Mutating a nanobody against a Thermaceae cation transporter

The target is a cation transporter from Thermaceae, possibly just one domain of it: MTPETSIRVGYLAVSGLTCADCAEEVQEALLEAEGVRMAAVFPEEGLAAVAYAPKITRRANLLLLVKAAAITHGRDYQAGWMGSRRMLGGEE

The starting binder is a nanobody of 119 residues: QVQLVESGGGLVQPGGSLRLSCAASGSTSSIALVGWYRQAPGEQRESVASMIIFDFIYYADSVKGRFTISRDNAKNTVALQMNSLKPEDTAVYYCHAETAEGRKQFRYWGQGTQVTVSS

Co-folded model of the target and the binder:
Amino acid sequence: MTPETSIRVGYLAVSGLTCADCAEEVQEALLEAEGVRMAAVFPEEGLAAVAYAPKITRRANLLLLVKAAAITHGRDYQAGWMGSRRMLGGEE
Amino acid sequence: QVQLVESGGGLVQPGGSLRLSCAASGSTSSIALVGWYRQAPGEQRESVASMIIFDFIYYADSVKGRFTISRDNAKNTVALQMNSLKPEDTAVYYCHAETAEGRKQFRYWGQGTQVTVSS
Repeated sequence: MTPETSIRVGYLAVSGLTCADCAEEVQEALLEAEGVRMAAVFPEEGLAAVAYAPKITRRANLLLLVKAAAITHGRDYQAGWMGSRRMLGGEE
Repeated sequence: QVQLVESGGGLVQPGGSLRLSCAASGSTSSIALVGWYRQAPGEQRESVASMIIFDFIYYADSVKGRFTISRDNAKNTVALQMNSLKPEDTAVYYCHAETAEGRKQFRYWGQGTQVTVSS
């Protein structure tokens, strides 16, 4: 059973995190989305992970928030979706 | 506060295998990444393999197909199975964890264990 009431963890491929503040900018952008409970960015692995409620926000919105942060800060980093899994409930 | 203790390093011949283990203790509930870095003399420390929140697994290209990261939930440990070892894998291997709590992301390191691949 995979109901949408579960929190999911989304995994993002992130590239272009070349500045000292870039990882924090991406993390803060993801945390601004309604329904995001946690976000962590791992620049050495080229990855970010976000715990979110899919009933409240969608993966496309998360990707747009990263793109918007890059534009706002004058950066060229970007993110792509790698997948997700349930965090709680009947699985995870 | 997270404490990490590695074990399992040693000397092995090329083509051999070793299994590293890392025990995590302390405030482990907020761990978002756990895995292994390595550093050879004169080189920068590099990420080798990580388990990122639950089961998302990262491997460096140089170790894919040879190394396998796994978790033993009963022992609260993470392991690195290293097969088909090459002299280039010689390094100090560090257990590494990162926590994420709100806007804060903290990094923790073990003391390191030496892996030497030599005839």

The site lies mainly on the target's strands, where V9, Y11, M38, A40, F42, L47, A49 and M82 offer a largely nonpolar surface. The target's helical E44 and E45 add negative charge, and its R85 adds positive charge. The nanobody meets this site with all three CDR loops and with framework residues Y37 and S47, numbered sequentially along the chain rather than by an antibody scheme.

All structures and binding outcomes here are computed predictions, untested by experiment. Each mutant carries one mutation in the nanobody and is compared with the template, meaning the best design so far.

With A32->V in CDR1, predicted binding comes out stronger than for the starting template. The alanine only grazes the target's A40 and F42, whereas valine rests against M38 and F42. Its extra methyl groups probably fill spare room over this nonpolar patch, outweighing a lost contact between the binder's I53 and the target's A49. This mutant becomes the template.

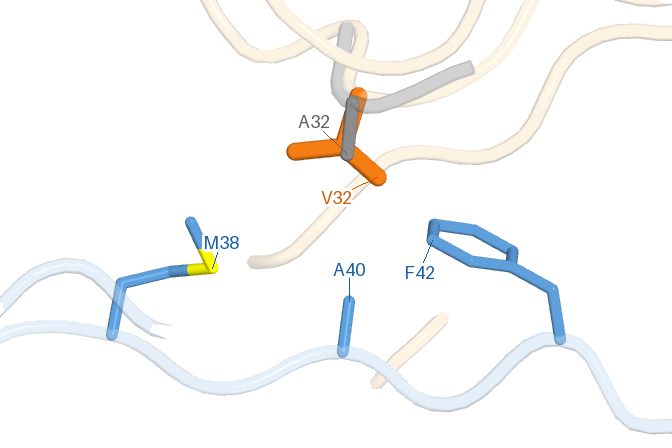
A32->V, with the old side chain in gray, the new one in orange and target residues M38, A40 and F42 in blue. The close-ups each come from a single predicted structure, whose polar contacts are dashed; a bond that most other predictions lack is treated as absent in the text.

The mutation E98->L in CDR3 is predicted to reduce affinity sharply. Both side chains lie against the target's F42, so leucine finds no new partner. Elsewhere, the binder's D55 loses its salt bridge to the target's R85, although hydrogen bonds appear from binder S50 to target E45 and from the backbone of binder F54 to R85. The lost bridge may contribute, but the contacts do not fully explain so large a drop. E98 stays.

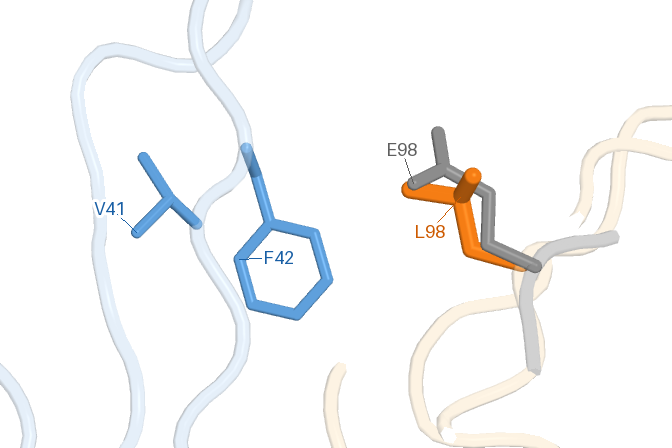
E98->L beside target residues V41 and F42.

The L33->Y variant, in CDR1, is expected to bind the target far worse. Tyrosine keeps leucine's contacts with the target's F42 and E45 and adds a hydrogen bond to E45. The binder's I53 also regains the target's A49. However, the binder's S47 stops packing against E45, and its F54 leaves the target's V9 and M87. The larger ring may shift the nanobody's seating, at a cost that a new hydrogen bond cannot repay. The template keeps L33.

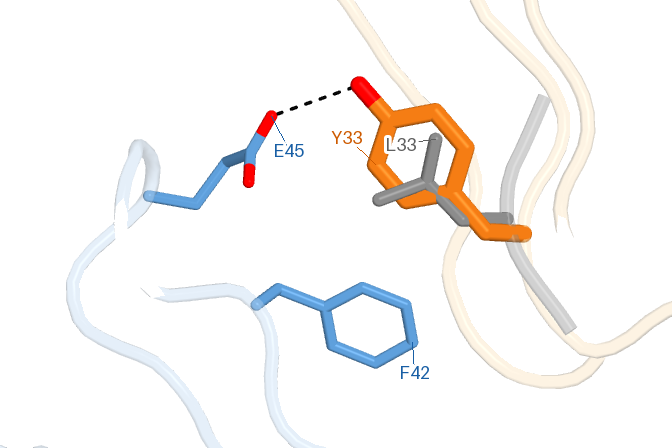
L33->Y with the target's F42 and E45.

When A100->F is modeled in CDR3, the complex is stabilized. Alanine reaches only the target's M38, while phenylalanine spans M38, A39 and the helical L31. The ring likely buries nonpolar surface between helix and strand that a methyl group leaves uncovered. F100 joins V32 in the template.

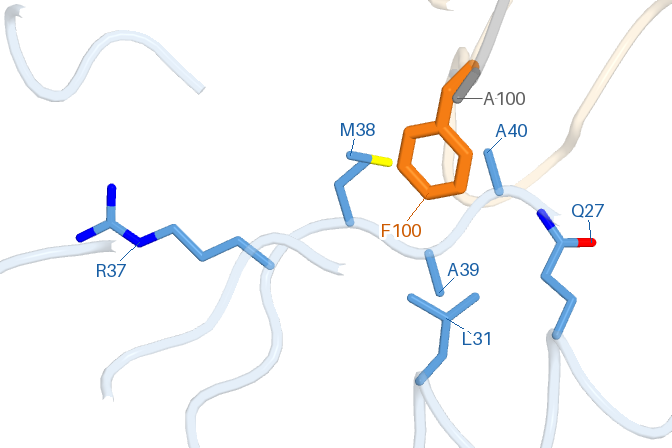
A100->F among target residues including L31, M38, A39 and A40.

For I53->G in CDR2, the predicted binding outlook is strongly negative. In the current template, I53 makes a backbone hydrogen bond to the target's Y11. Glycine scarcely reaches Y11, and the bond passes to the backbone of the binder's F54. In CDR3, F100 slides from the target's L31 and A39 toward A40 and F42, and Q105 loses its contact with A40. Removing the side chain probably loosens the loop and lets the whole interface shift. The mutation is dropped.

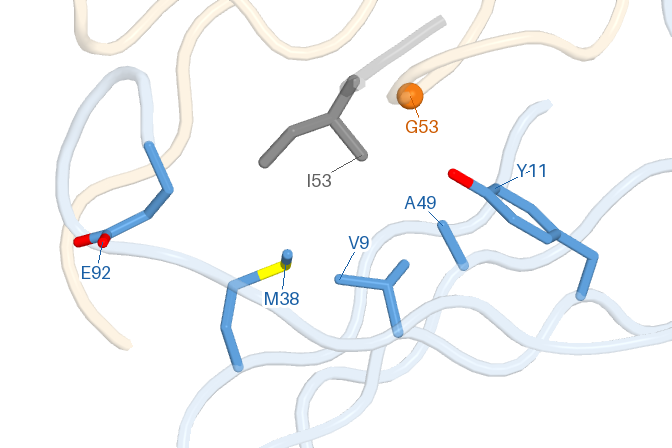
I53->G near the target's V9, Y11, M38 and A49.

Mutant Y58->H, also in CDR2, has greatly diminished predicted binding. The template's tyrosine lies against the target's E45. With histidine, the nanobody cannot be placed reliably on the target, so there are no new contacts to read. A smaller, more polar ring may be a poor substitute for tyrosine's broad face. Y58 is retained.

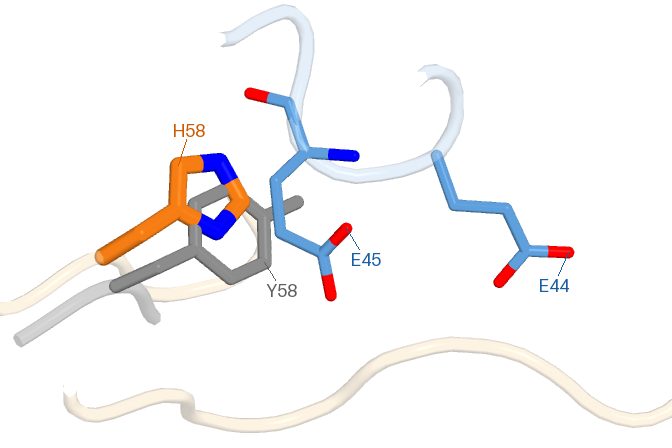
Y58->H beside the target's E44 and E45.

With L33->D, computed binding falls far below that of the template. Leucine lies against the target's F42 and E45, while the aspartate mutant has no dependable binding geometry. Aspartate would remove nonpolar surface from F42 and bring a negative charge close to E45. Together with the tyrosine result, this suggests that the position suits a medium-sized nonpolar side chain, and leucine remains.

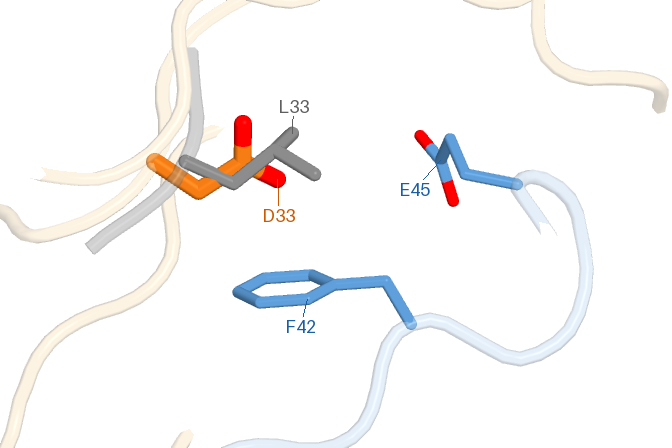
L33->D next to target residues F42 and E45.

The CDR2 mutation I52->F is predicted to be strongly affinity-reducing. Isoleucine fits against the target's F42 and L47, but phenylalanine yields no convincing complex. Both residues are hydrophobic, so shape is the likelier problem: a rigid ring may not fit a space that is already well filled. The template keeps I52.

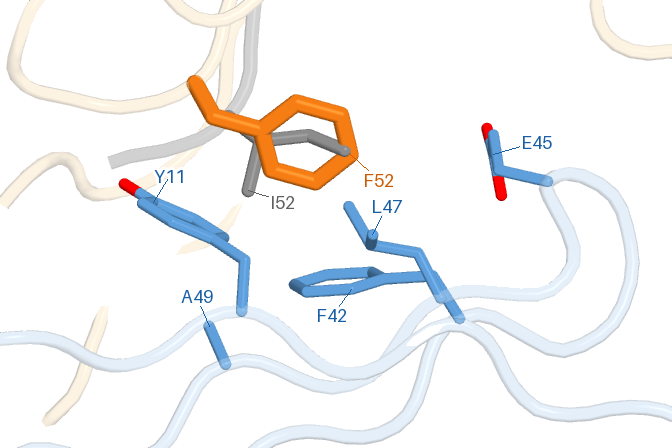
I52->F among target residues including Y11, F42 and L47.

The Y58->K variant should, by prediction, bind much worse. Lysine might seem a natural partner for the target's acidic E44 and E45, yet its placement on the target is too uncertain to show any salt bridge. Opposite charge apparently cannot replace the packing of tyrosine on E45, and the mutation is discarded.

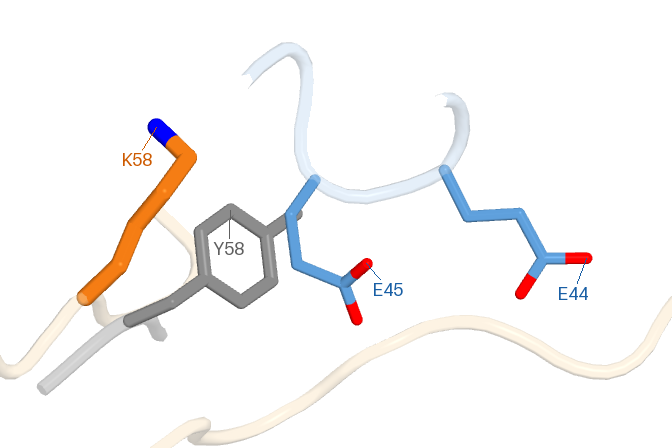
Y58->K with the target's E44 and E45.

Modeling Y58->G destabilizes the complex severely. Glycine removes the side chain that lies on the target's E45, and no trustworthy arrangement of the two proteins emerges. Lost packing and a more flexible backbone could both contribute. Tyrosine stays.

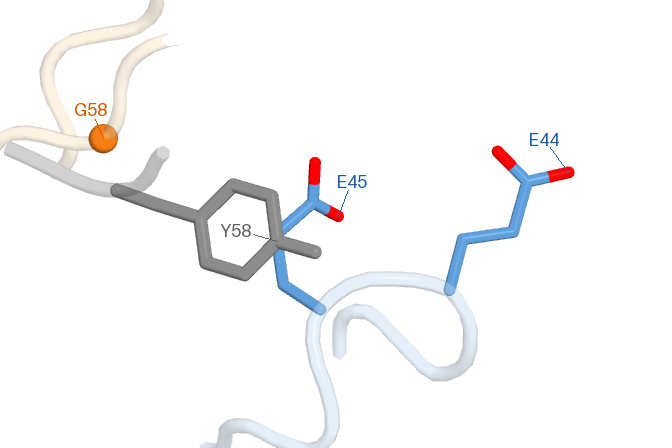
Y58->G near target residues E44 and E45.

For R103->V in CDR3, the computed outlook for binding is much poorer. Arginine and valine both touch the target's L31, so the local contact seems intact. But the binder's nearby F100 loses the target's L31, M38 and A39, settling on A40 instead. Arginine may help hold the loop in the shape that seats the ring, which shows why contacts beyond the mutated residue deserve a look. R103 is kept.

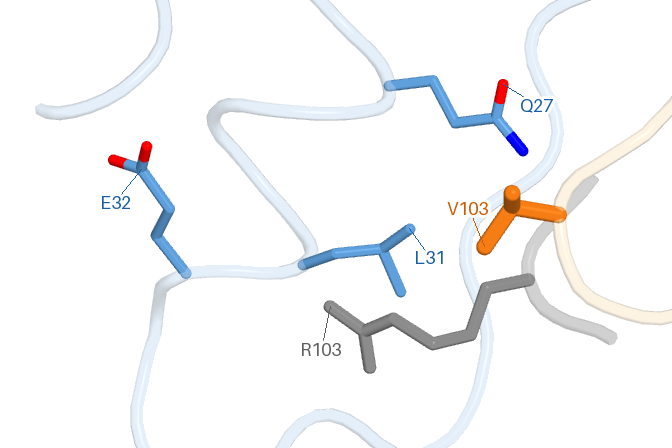
R103->V beside the target's Q27, L31 and E32.

Mutant I53->E shows a steep loss of predicted binding. The template has its backbone hydrogen bond to the target's Y11, whereas the glutamate mutant has no reliable position on the target. A carboxylate near the target's nonpolar V9, M38 and A49 would probably shed water without finding a compensating partner. The template is unchanged.

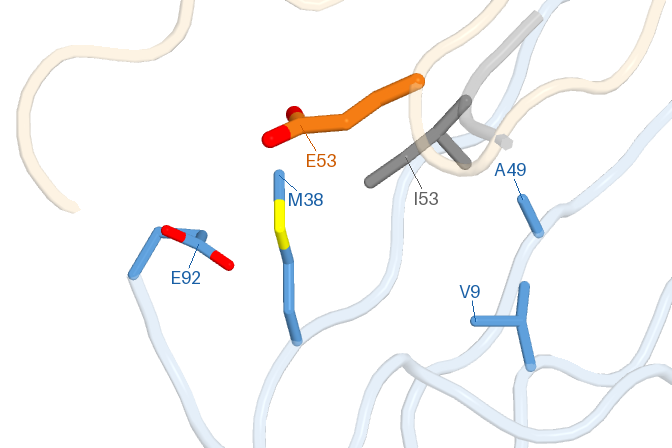
I53->E near target residues V9, M38, A49 and E92.

With Y58->Q, modeled binding is far weaker than for the template. Glutamine could in principle donate a hydrogen bond to the target's E45, where tyrosine packs, but no credible bound structure results. Polar groups alone seem insufficient here, so Y58 remains.

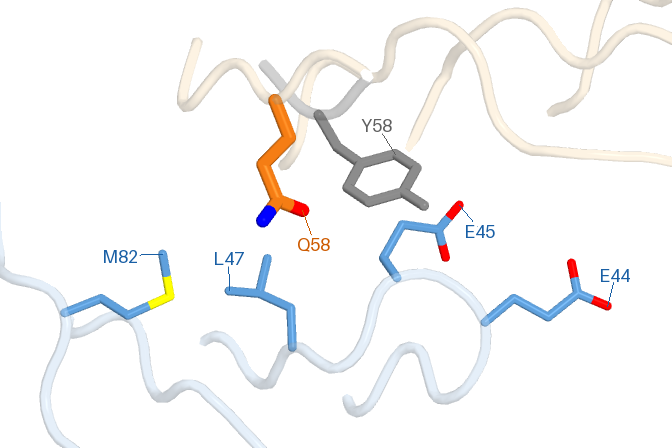
Y58->Q among the target's E44, E45, L47 and M82.

The mutation Y58->L is predicted to lower affinity substantially. Leucine keeps tyrosine's contact with the target's E45 and also reaches L47. However, the binder's S47 loses both its hydrogen bond and its packing with E45, and its F54 leaves the target's R85. The binder's F100 gains the target's A40, but its E98 comes close to the like-charged E44. Tyrosine may therefore help set the framework's position against the acidic residues, a job that nonpolar contact alone does not do. Leucine is not adopted.

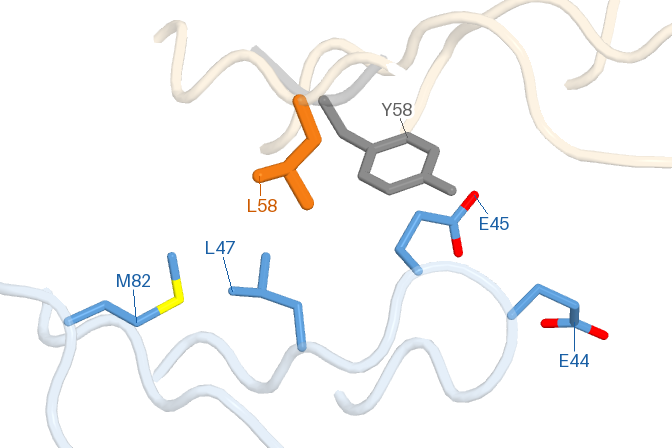
Y58->L with target residues E44, E45, L47 and M82.

The Y58->A variant is expected to bind far less well. A methyl group replaces the ring lying on the target's E45, and the prediction settles on no clear binding mode. Small, polar, charged and aliphatic replacements, along with histidine, all fare badly, which points to a need for tyrosine's particular size and shape. It stays in the template.

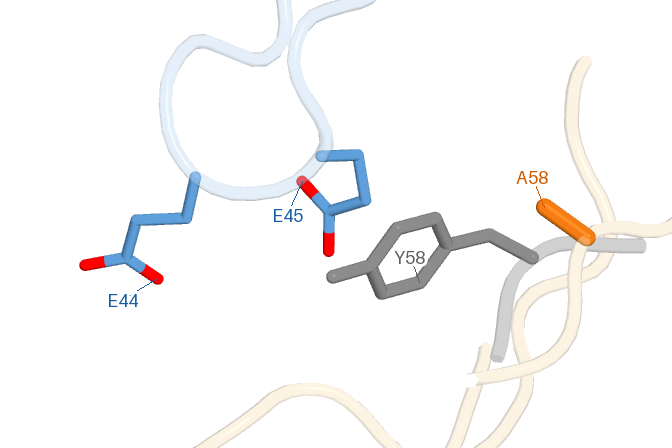
Y58->A beside the target's E44 and E45.

When I53->M is modeled, the complex is greatly stabilized. In place of isoleucine's backbone hydrogen bond to the target's Y11, methionine packs against V9, Y11 and M38, and its backbone bonds to R85. The binder's D55 now touches and hydrogen bonds to Y11, and its V32 reaches the target's A40, while its F54 gives up V9, R85 and M87. A long, flexible, nonpolar side chain probably settles into this patch better than branched isoleucine, offering packing that glycine lacks without glutamate's charge. This mutant becomes the template.

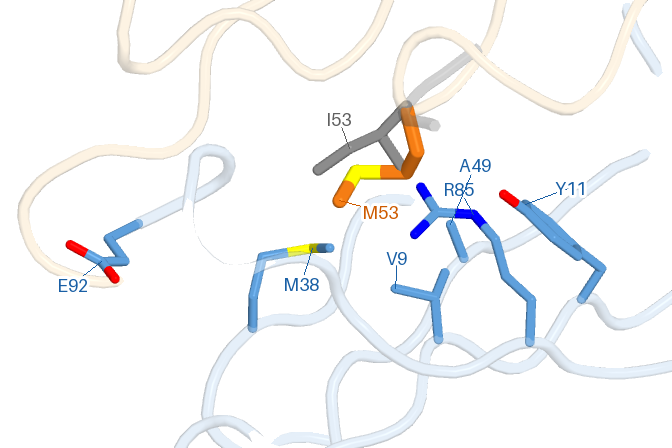
I53->M among target residues including V9, Y11, M38 and R85.

The best design overall combines A32->V, A100->F and I53->M. It has a confidently modeled interface and is predicted to bind far better than the starting nanobody: QVQLVESGGGLVQPGGSLRLSCAASGSTSSIVLVGWYRQAPGEQRESVASMIMFDFIYYADSVKGRFTISRDNAKNTVALQMNSLKPEDTAVYYCHAETFEGRKQFRYWGQGTQVTVSS

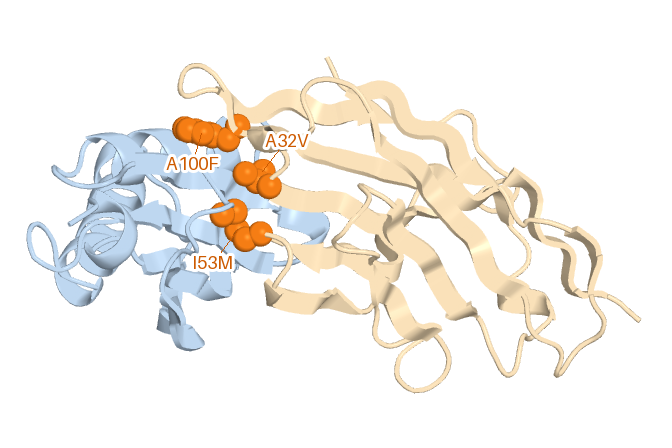
The whole final complex, with the target in pale blue, the binder in pale orange and the side chains that differ from the start as orange spheres.

The predictions favor a binder that covers this target's nonpolar surface with closely fitted side chains. That means a small branched residue at binder position 32 over the target's M38, A40 and F42, a flexible nonpolar one at 53 over V9, Y11 and M38, and an aromatic ring at 100 over L31, M38 and A39. The binder's L33 and I52 do best as medium-sized aliphatic residues against the target's F42, and its F56, never mutated, covers the target's Y11, L47 and M82.

Around this core, the predictions favor keeping the binder's Y58 on the target's E45, its E98 against F42 and its R103 against L31. The best model also has hydrogen bonds from binder Y37 and S47 to target E45, a salt bridge from binder D55 to target R85, and hydrogen bonds from binder Q105 to target Q27 and the V41 backbone. The predictions disfavor acidic residues at binder positions 33 and 53, aromatic rings at 33 and 52, glycine at 53 and every tested replacement for Y58. They also warn against trading established contacts elsewhere in the interface for an appealing local one.